# Fitting a nanobody to a BRCT domain

Burying a hydrophobic patch is harder when charges surround it. A binder has to cover the oily side chains, and it also has to offer something to any polar group that it cuts off from water. That is the problem on this BRCT domain-containing protein from Bacillaceae, where the site combines aromatic and aliphatic residues on strands and helices with nearby acids and lysines.

Target sequence: MKENHSIAGKNFVITGRLSKTRREVASEIIANGGNMMGAVTAKTDYLIIGQRFGNTKTSAAFRHGTYTITEDELYKMIEKEY

Starting nanobody: DVQLQESGGGSVQAGGSLTLSCTASGLTSGFYIMGWYRQAPGKERELIATITASGLALYKDSVQGRFIITRDNTGDNTKSTVTLQMNRLKPEDTAVYYCNTRNILTLEQTWGQGTRVTVSS

Structure prediction before any mutation:
């Protein structure tokens, strides 16, 4: 069984409303070896963008150069490592 | 290897418009974020606009409503062209503008050489 290199060891922040609950998304990230954070910092690898997202987290992502991805892109990343 | 070709820079008077273009080639998948950074003299390079692989555009507050980023990919996802339409330009927008690609799977980045934009009053 291969590890998911795009998820394992990476730090994630969610902003906005997702199609799944944040708990569900967080559980899938953790199951793949990722970590959840509450705020975007220099250590954050990905900001996951949902609907009606706030400007605070995206402004921090612009300052740190954090990768911004959608919920769909996250699930494609999870599926890539089969 | 990813190769970037930038174009569209130059000089314009305040209130004018410019369009920057960047074509990325050598892409290995559809997992690239593209964006524009700029660096004014004596300042740090700053990210101003990004567009995700799926087409979601995000902007820094200082350019929101004035700049428009768009993206067109080839059907086989080996090339992508991103465009930055810059409207209502201000002298504060004077900078070297850099195209950037970011692989969301590997976290690797590729930078363009930069395109100078000068906005005079």
């Amino acid at each position: 069984m291969k590890e998911n290199h795009s998820i394992a060891g990476k730090n994630f922040v969610i902003t906005g409303r997702l199609s799944k609950t944040r708990r569900e998304v967080a559980s899938e990230i953790i199951a793949n070896g990722g970590n959840m954070m509450g705020a975007v910092t220099a250590k954050t690898d990905y900001l996951i963008i949902g609907q009606r997202f706030g400007n605070t987290k995206t402004s921090a992502a612009f300052r740190h150069g954090t990768y911004t991805i959608t919920e769909d892109e996250l699930y494609k990343m999870i599926e890539k490592e089969y | 290897d990813v190769q970037l070709q930038e174009s569209g820079g130059g000089s314009v008077q305040a209130g004018g418009s410019l369009t920057l273009s960047c074509t990325a080639s050598g892409l290995t998948s559809g997992f690239y974020i593209m964006g524009w950074y700029r660096q004014a003299p004596g300042k740090e390079r700053e990210l101003i606009a990004t567009i995700t692989a799926s087409g979601l555009a995000l902007y820094k507050d200082s350019v929101q409503g004035r700049f428009i980023i768009t993206r067109d990919n080839t059907g086989d996802n080996t090339k992508s062209t991103v465009t930055l339409q810059m409207n209502r330009l201000k002298p504060e927008d004077t900078a070297v503008y850099y195209c950037n690609t970011r692989n969301i799977l590997t976290l690797e980045q590729t930078w363009g050489q930069g395109t100078r934009v000068t906005v005079s009053s």

Nothing here has been assayed: the structures and all effects on binding are computed predictions. Residues are numbered sequentially along each chain, without an antibody numbering scheme.

In the starting model, the binder's CDR2 lays L56 and L58 over a patch that includes target I49, F53 and F62, while A53 and S54 hydrogen-bond to target E73. CDR3 gathers around target Y46, Y67 and M77, and CDR1 reaches target Y67 and K76. Every variant is made from the best design so far, called the reference, and compared with it.

## 1. S54G

The S54G variant's predicted affinity for the target decreases. In CDR2, S54 hydrogen-bonds to target E73 through both its backbone and its hydroxyl, and glycine keeps only the backbone bond. Binder I104 also loses contact with target Y67. Removing a partner from the carboxylate plausibly accounts for the cost, so serine stays.

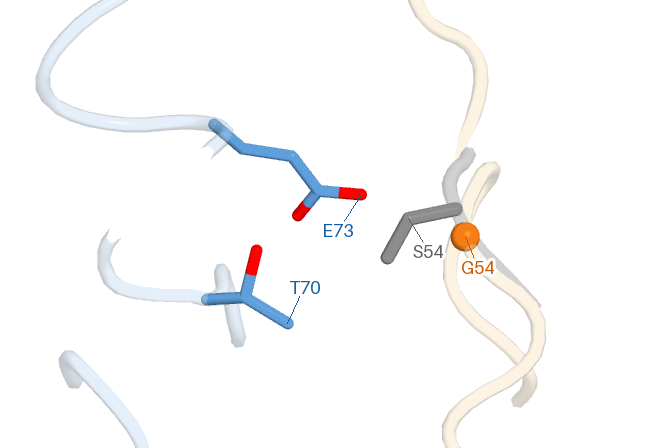
S54G near target T70 and E73, with the old side chain in gray, the new one in orange and target residues in blue. Throughout, dashed lines are the polar contacts of just the one model drawn; only those that persist from model to model count as bonds in the text.

## 2. R102T

If you make R102T, modelled binding drops sharply. This CDR3 arginine lies against target Y67 and hydrogen-bonds to the backbone of target G65. Threonine still touches the ring but is too short to reach G65. Binder Q109 gains a hydrogen bond to target Y67, while I104 loses contact with that residue and L107 loses its backbone bond to it. The disturbance seems to spread along the loop, and the edit is dropped.

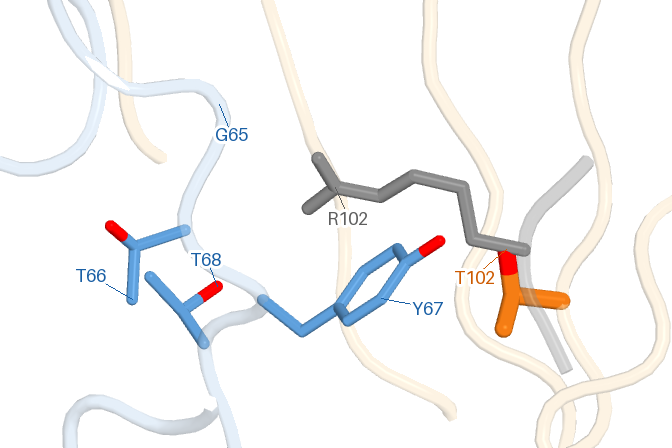
R102T beside target G65, T66, Y67 and T68.

## 3. A53P

With A53P, predicted binding holds steady. Proline has no amide hydrogen to donate, and the backbone bond from this CDR2 position to target E73 disappears. The ring rests against E73 instead, and binder F31 gains contact with target M77. The exchange looks roughly even, and the reference is unchanged.

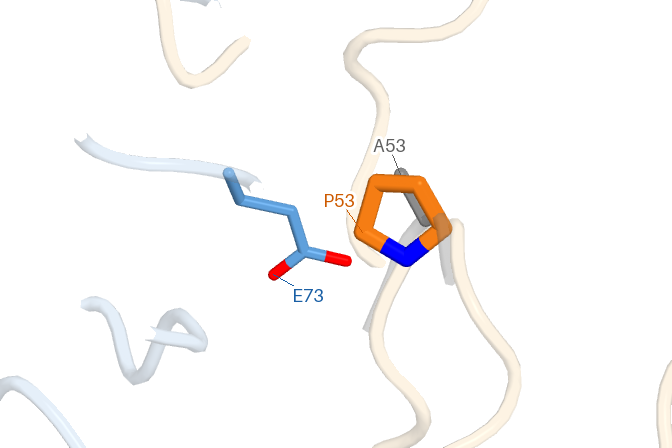
A53P next to target E73.

## 4. S54K and L56T

Carrying S54K and L56T, the binder is predicted to interact much more weakly than the reference does. It adopts a different pose. K54 finds no lasting partner, although lysine might seem a natural match for target E73, the serine's former partner. T56 gives up the leucine's contacts with target I49 and T70 and only grazes target D72. The blame cannot be divided between these CDR2 edits, and neither is kept.

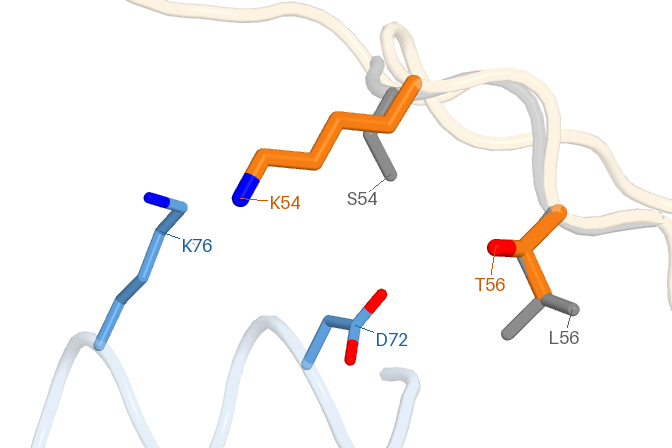
S54K and L56T near target D72 and K76, with the old binder laid onto the new pose.

## 5. I33G

The I33G edit leaves the binder's computed hold neither tighter nor looser. In CDR1, isoleucine's side-chain contact with target Y67 gives way to a backbone hydrogen bond from glycine. Binder L107 loses its own backbone bond to Y67 but picks up contact with target D45. Those rearrangements may offset the missing bulk. The reference keeps I33.

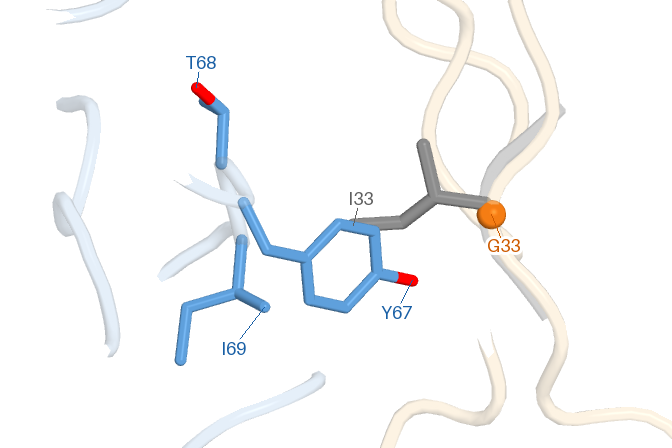
I33G beside target Y67, T68 and I69.

## 6. S54E and Y59N

With S54E and Y59N together, predicted affinity increases. Where serine bonded to target E73, the longer E54 hydrogen-bonds to target T70 and forms a salt bridge with target K76. It also presses against target D72 and E73, a like-charge approach that the lysine may help offset.

Position 59, also in CDR2, only skims target F62 as either residue, while binder D61 gains a hydrogen bond to target S59. The glutamate offers the more visible explanation, but neither edit is tested alone. Both enter the new reference.

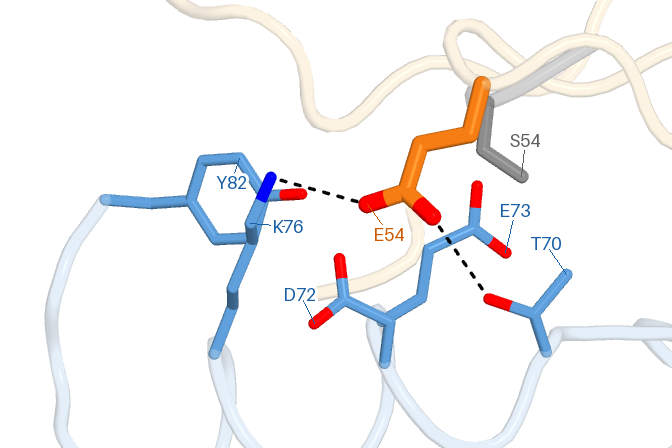
S54E among target T70, D72, E73, K76 and Y82.

## 7. L105V

Make L105V and modelled binding falls steeply. The CDR3 leucine rests on target M77, whereas the shorter valine makes no consistent contact. Over in CDR2, binder T52 also loses the hydrogen bond and close contact it has with target E73 in the current reference. Reaching the methionine appears to matter, and leucine stays.

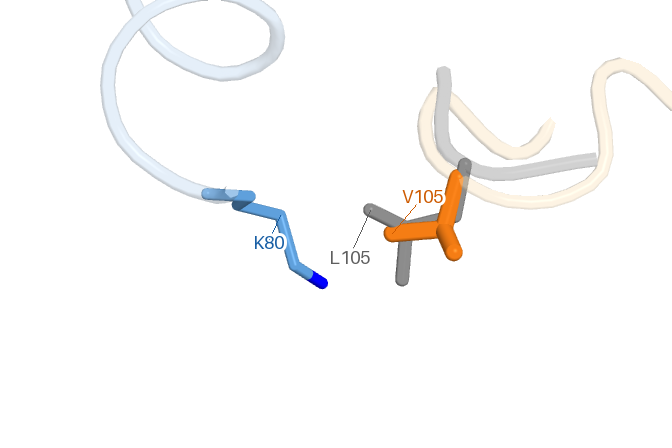
L105V near target K80, with the old binder laid onto the new pose.

## 8. F31D

F31D makes predicted binding much worse. The CDR1 phenylalanine leans on target K76, whose long hydrocarbon stem suits a ring, but aspartate hardly reaches it. Binder E54 loses contact with target D72, and I104 with target Y67. An added negative charge may be unwelcome so near target E73 and E81. The edit is discarded.

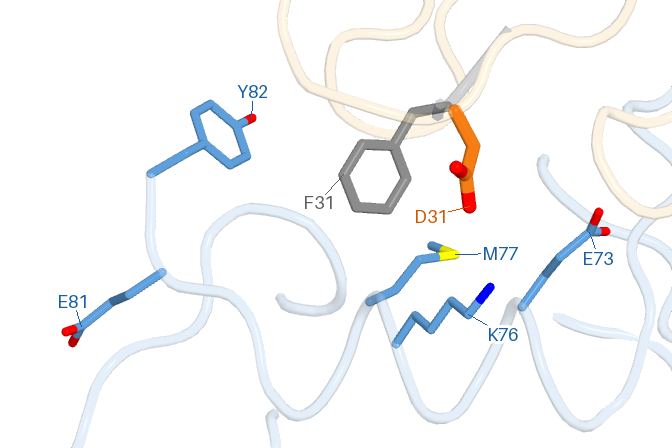
F31D amid target E73, K76, M77, E81 and Y82.

## 9. T52S

Carrying T52S, the binder forms a stronger predicted interaction than the reference. Both side chains at this CDR2 position hydrogen-bond to target E73, but serine lacks threonine's methyl group and no longer presses against the glutamate. It may simply deliver the hydroxyl with less crowding, though the contacts alone do not establish that. This variant becomes the reference.

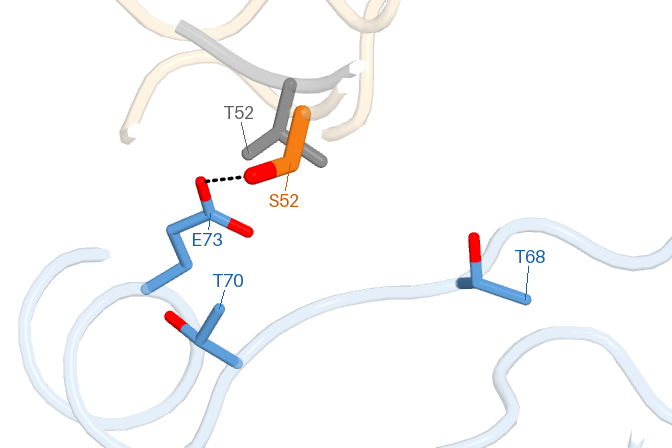
T52S near target T68, T70 and E73.

## 10. R102V

After R102V, the modelled grip is far looser. Valine retains neither the arginine's bond to target G65 nor its contact with target Y67, and the pose shifts. Binder I104 leaves Y67, while L107 loses its backbone bond to Y67 and its contact with target K10. As with threonine, a short, branched residue seems unable to support this part of CDR3. Arginine stays.

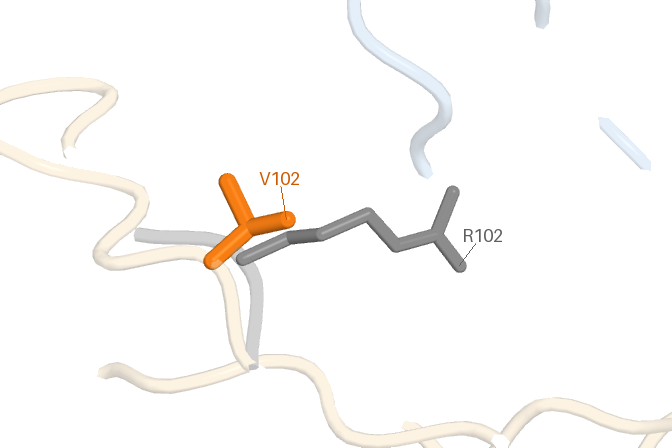
R102V with the old binder laid onto the new pose and no target residue close enough to draw.

## 11. L107R

The L107R variant's predicted affinity rises. This CDR3 arginine preserves the leucine's contacts with target K10, Y46 and Y67, including the backbone bond to Y67. It adds a salt bridge to target D45 and a hydrogen bond to that residue's backbone. Its stem apparently does the leucine's job while its charged tip reaches a new partner. Elsewhere, binder L105 gains contact with target S6 and I104 loses contact with Y67. The edit is carried forward.

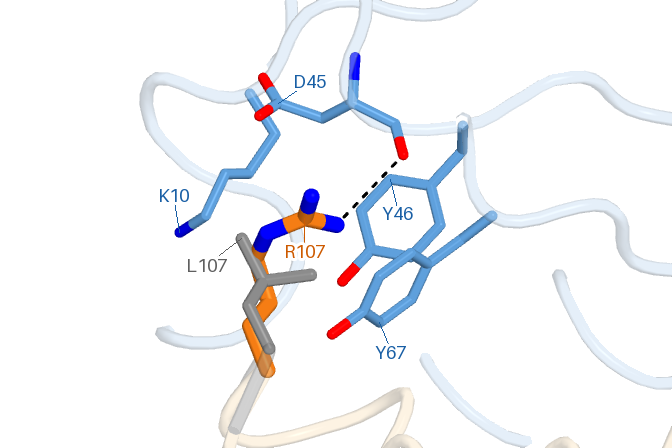
L107R with target K10, D45, Y46 and Y67.

## 12. F31Y and R102H

If you combine F31Y and R102H, computed binding goes down. The pose shifts, and Y31 meets target Y82 in place of K76 and K80, which F31 touches in the current reference. H102 bonds to the backbone of target T68, giving up G65 and Y67.

Binder I33 moves from target Y67 to I69 and E73, binder Y37 replaces L47 against target F62, and S52 loses its bond to target E73. Neither edit can be singled out in such a broad rearrangement, and both are dropped.

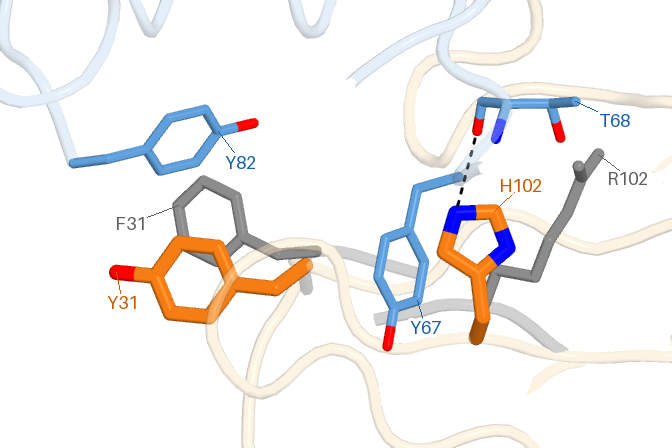
F31Y and R102H near target Y67, T68 and Y82, with the old binder laid onto the new pose.

## 13. F31T

With F31T, predicted binding is about level with the reference. Threonine abandons the ring's contacts with target K76 and K80 without making stable ones of its own, and binder E54 loses contact with target D72. The ring therefore looks dispensable. That points to charge as the trouble with F31D, although that variant came from an earlier reference. F31 remains.

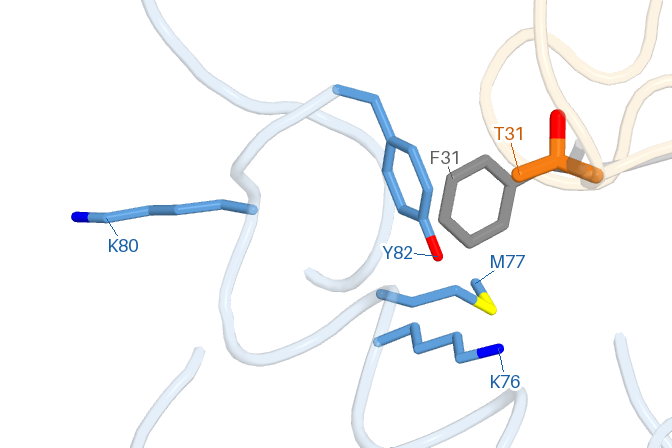
F31T near target K76, M77, K80 and Y82.

## 14. R102Q

Carrying R102Q, the binder is expected to bind more weakly. Glutamine still lies against target Y67, but it hydrogen-bonds to the backbone of target T68 instead of G65, and the binder docks differently. A fairly long, neutral polar side chain does not seem to replace arginine, so the reference stands.

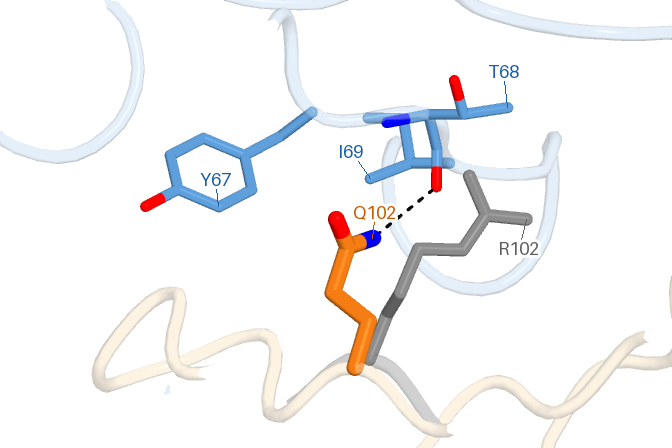
R102Q beside target Y67, T68 and I69, with the old binder laid onto the new pose.

## 15. R102K

R102K leaves the predicted hold essentially unchanged. Lysine keeps the contact with target Y67 but lacks the bond to target G65, and binder L105 loses contact with target S6. The G65 bond thus appears optional. What lysine shares with arginine, and the other replacements lack, is a long side chain with a dependable positive charge, which could suit the tyrosine ring. With no gain, R102 stays.

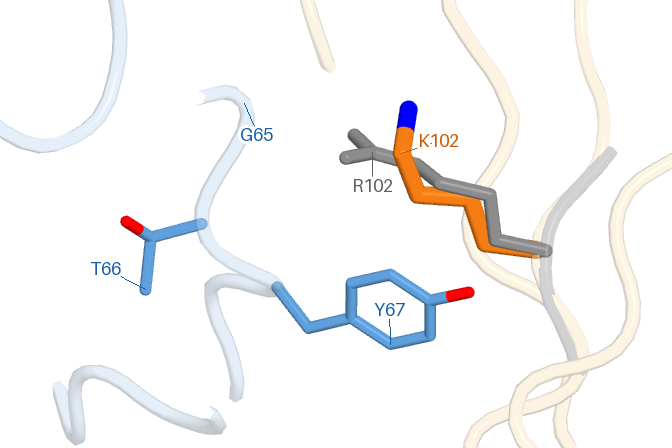
R102K beside target G65, T66 and Y67.

## 16. E54G and R107M

With E54G and R107M, predicted affinity declines. G54 retains just a backbone bond to target E73, losing the bond to T70, the bridge to K76 and the close approach to the acids. M107 still touches target K10, D45, Y46 and Y67 and keeps the backbone bond to Y67, but loses the salt bridge and hydrogen bond to D45. Either set of polar losses could contribute, and neither edit is kept.

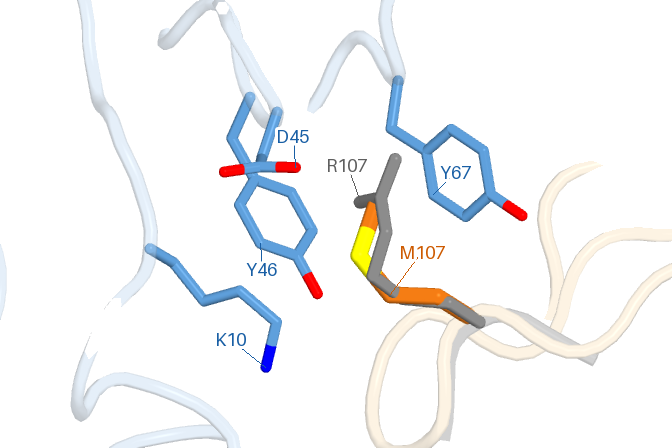
R107M with target K10, D45, Y46 and Y67.

## 17. L105Y

Make L105Y and modelled binding stays put. Tyrosine keeps the leucine's contacts with target S6 and M77 and extends to target K80. Meanwhile, binder F31 loses K80 and I104 loses target I69, perhaps cancelling any benefit. Unlike valine, this larger residue still reaches the methionine. The reference keeps leucine.

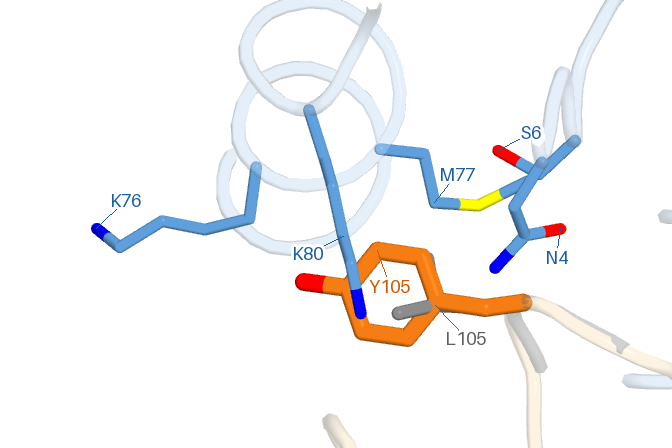
L105Y among target N4, S6, K76, M77 and K80.

## What this target wants

The best design is variant 11, carrying T52S, S54E, Y59N and L107R. It is predicted to bind far better than the starting nanobody, and its modelled interface is a confident one.

Final sequence: DVQLQESGGGSVQAGGSLTLSCTASGLTSGFYIMGWYRQAPGKERELIATISAEGLALNKDSVQGRFIITRDNTGDNTKSTVTLQMNRLKPEDTAVYYCNTRNILTREQTWGQGTRVTVSS

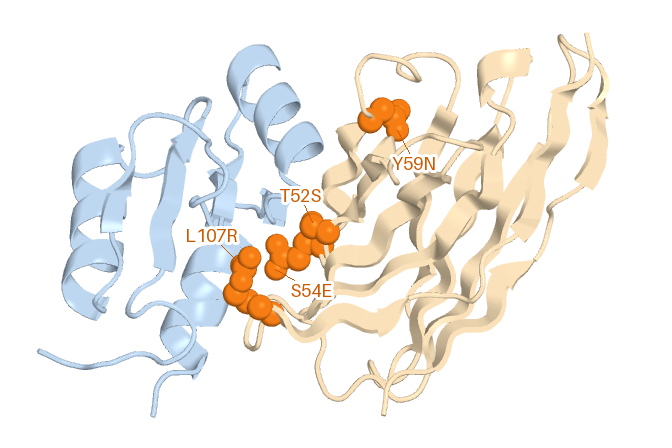
The final complex, with the target in pale blue, the binder in pale orange and side chains that differ from the start as orange spheres.

In CDR3, the predictions favor a long cation, arginine or lysine, at 102 against target Y67. Position 105 needs enough hydrophobic reach to meet target M77, which leucine and tyrosine both provide. At 107 they favor arginine, spanning the target's tyrosines and pairing with its D45. Binder I104, never edited, touches target I69 and M77 and makes a backbone bond to target Y46.

In CDR2, they favor a small hydroxyl at 52 for target E73, and glutamate at 54 for target T70 and K76, with the caveat that E54 arrived together with N59. Binder L56 and L58 cover the hydrophobic patch around target I49 and F62, though neither is tested alone.

Binder positions 31, 33 and 53 look more forgiving, accepting threonine, glycine and proline respectively. The models argue against aspartate at 31, glycine at 54, the S54K and L56T pair, short or neutral residues at 102, and a side chain at 105 too short to reach the target's methionine.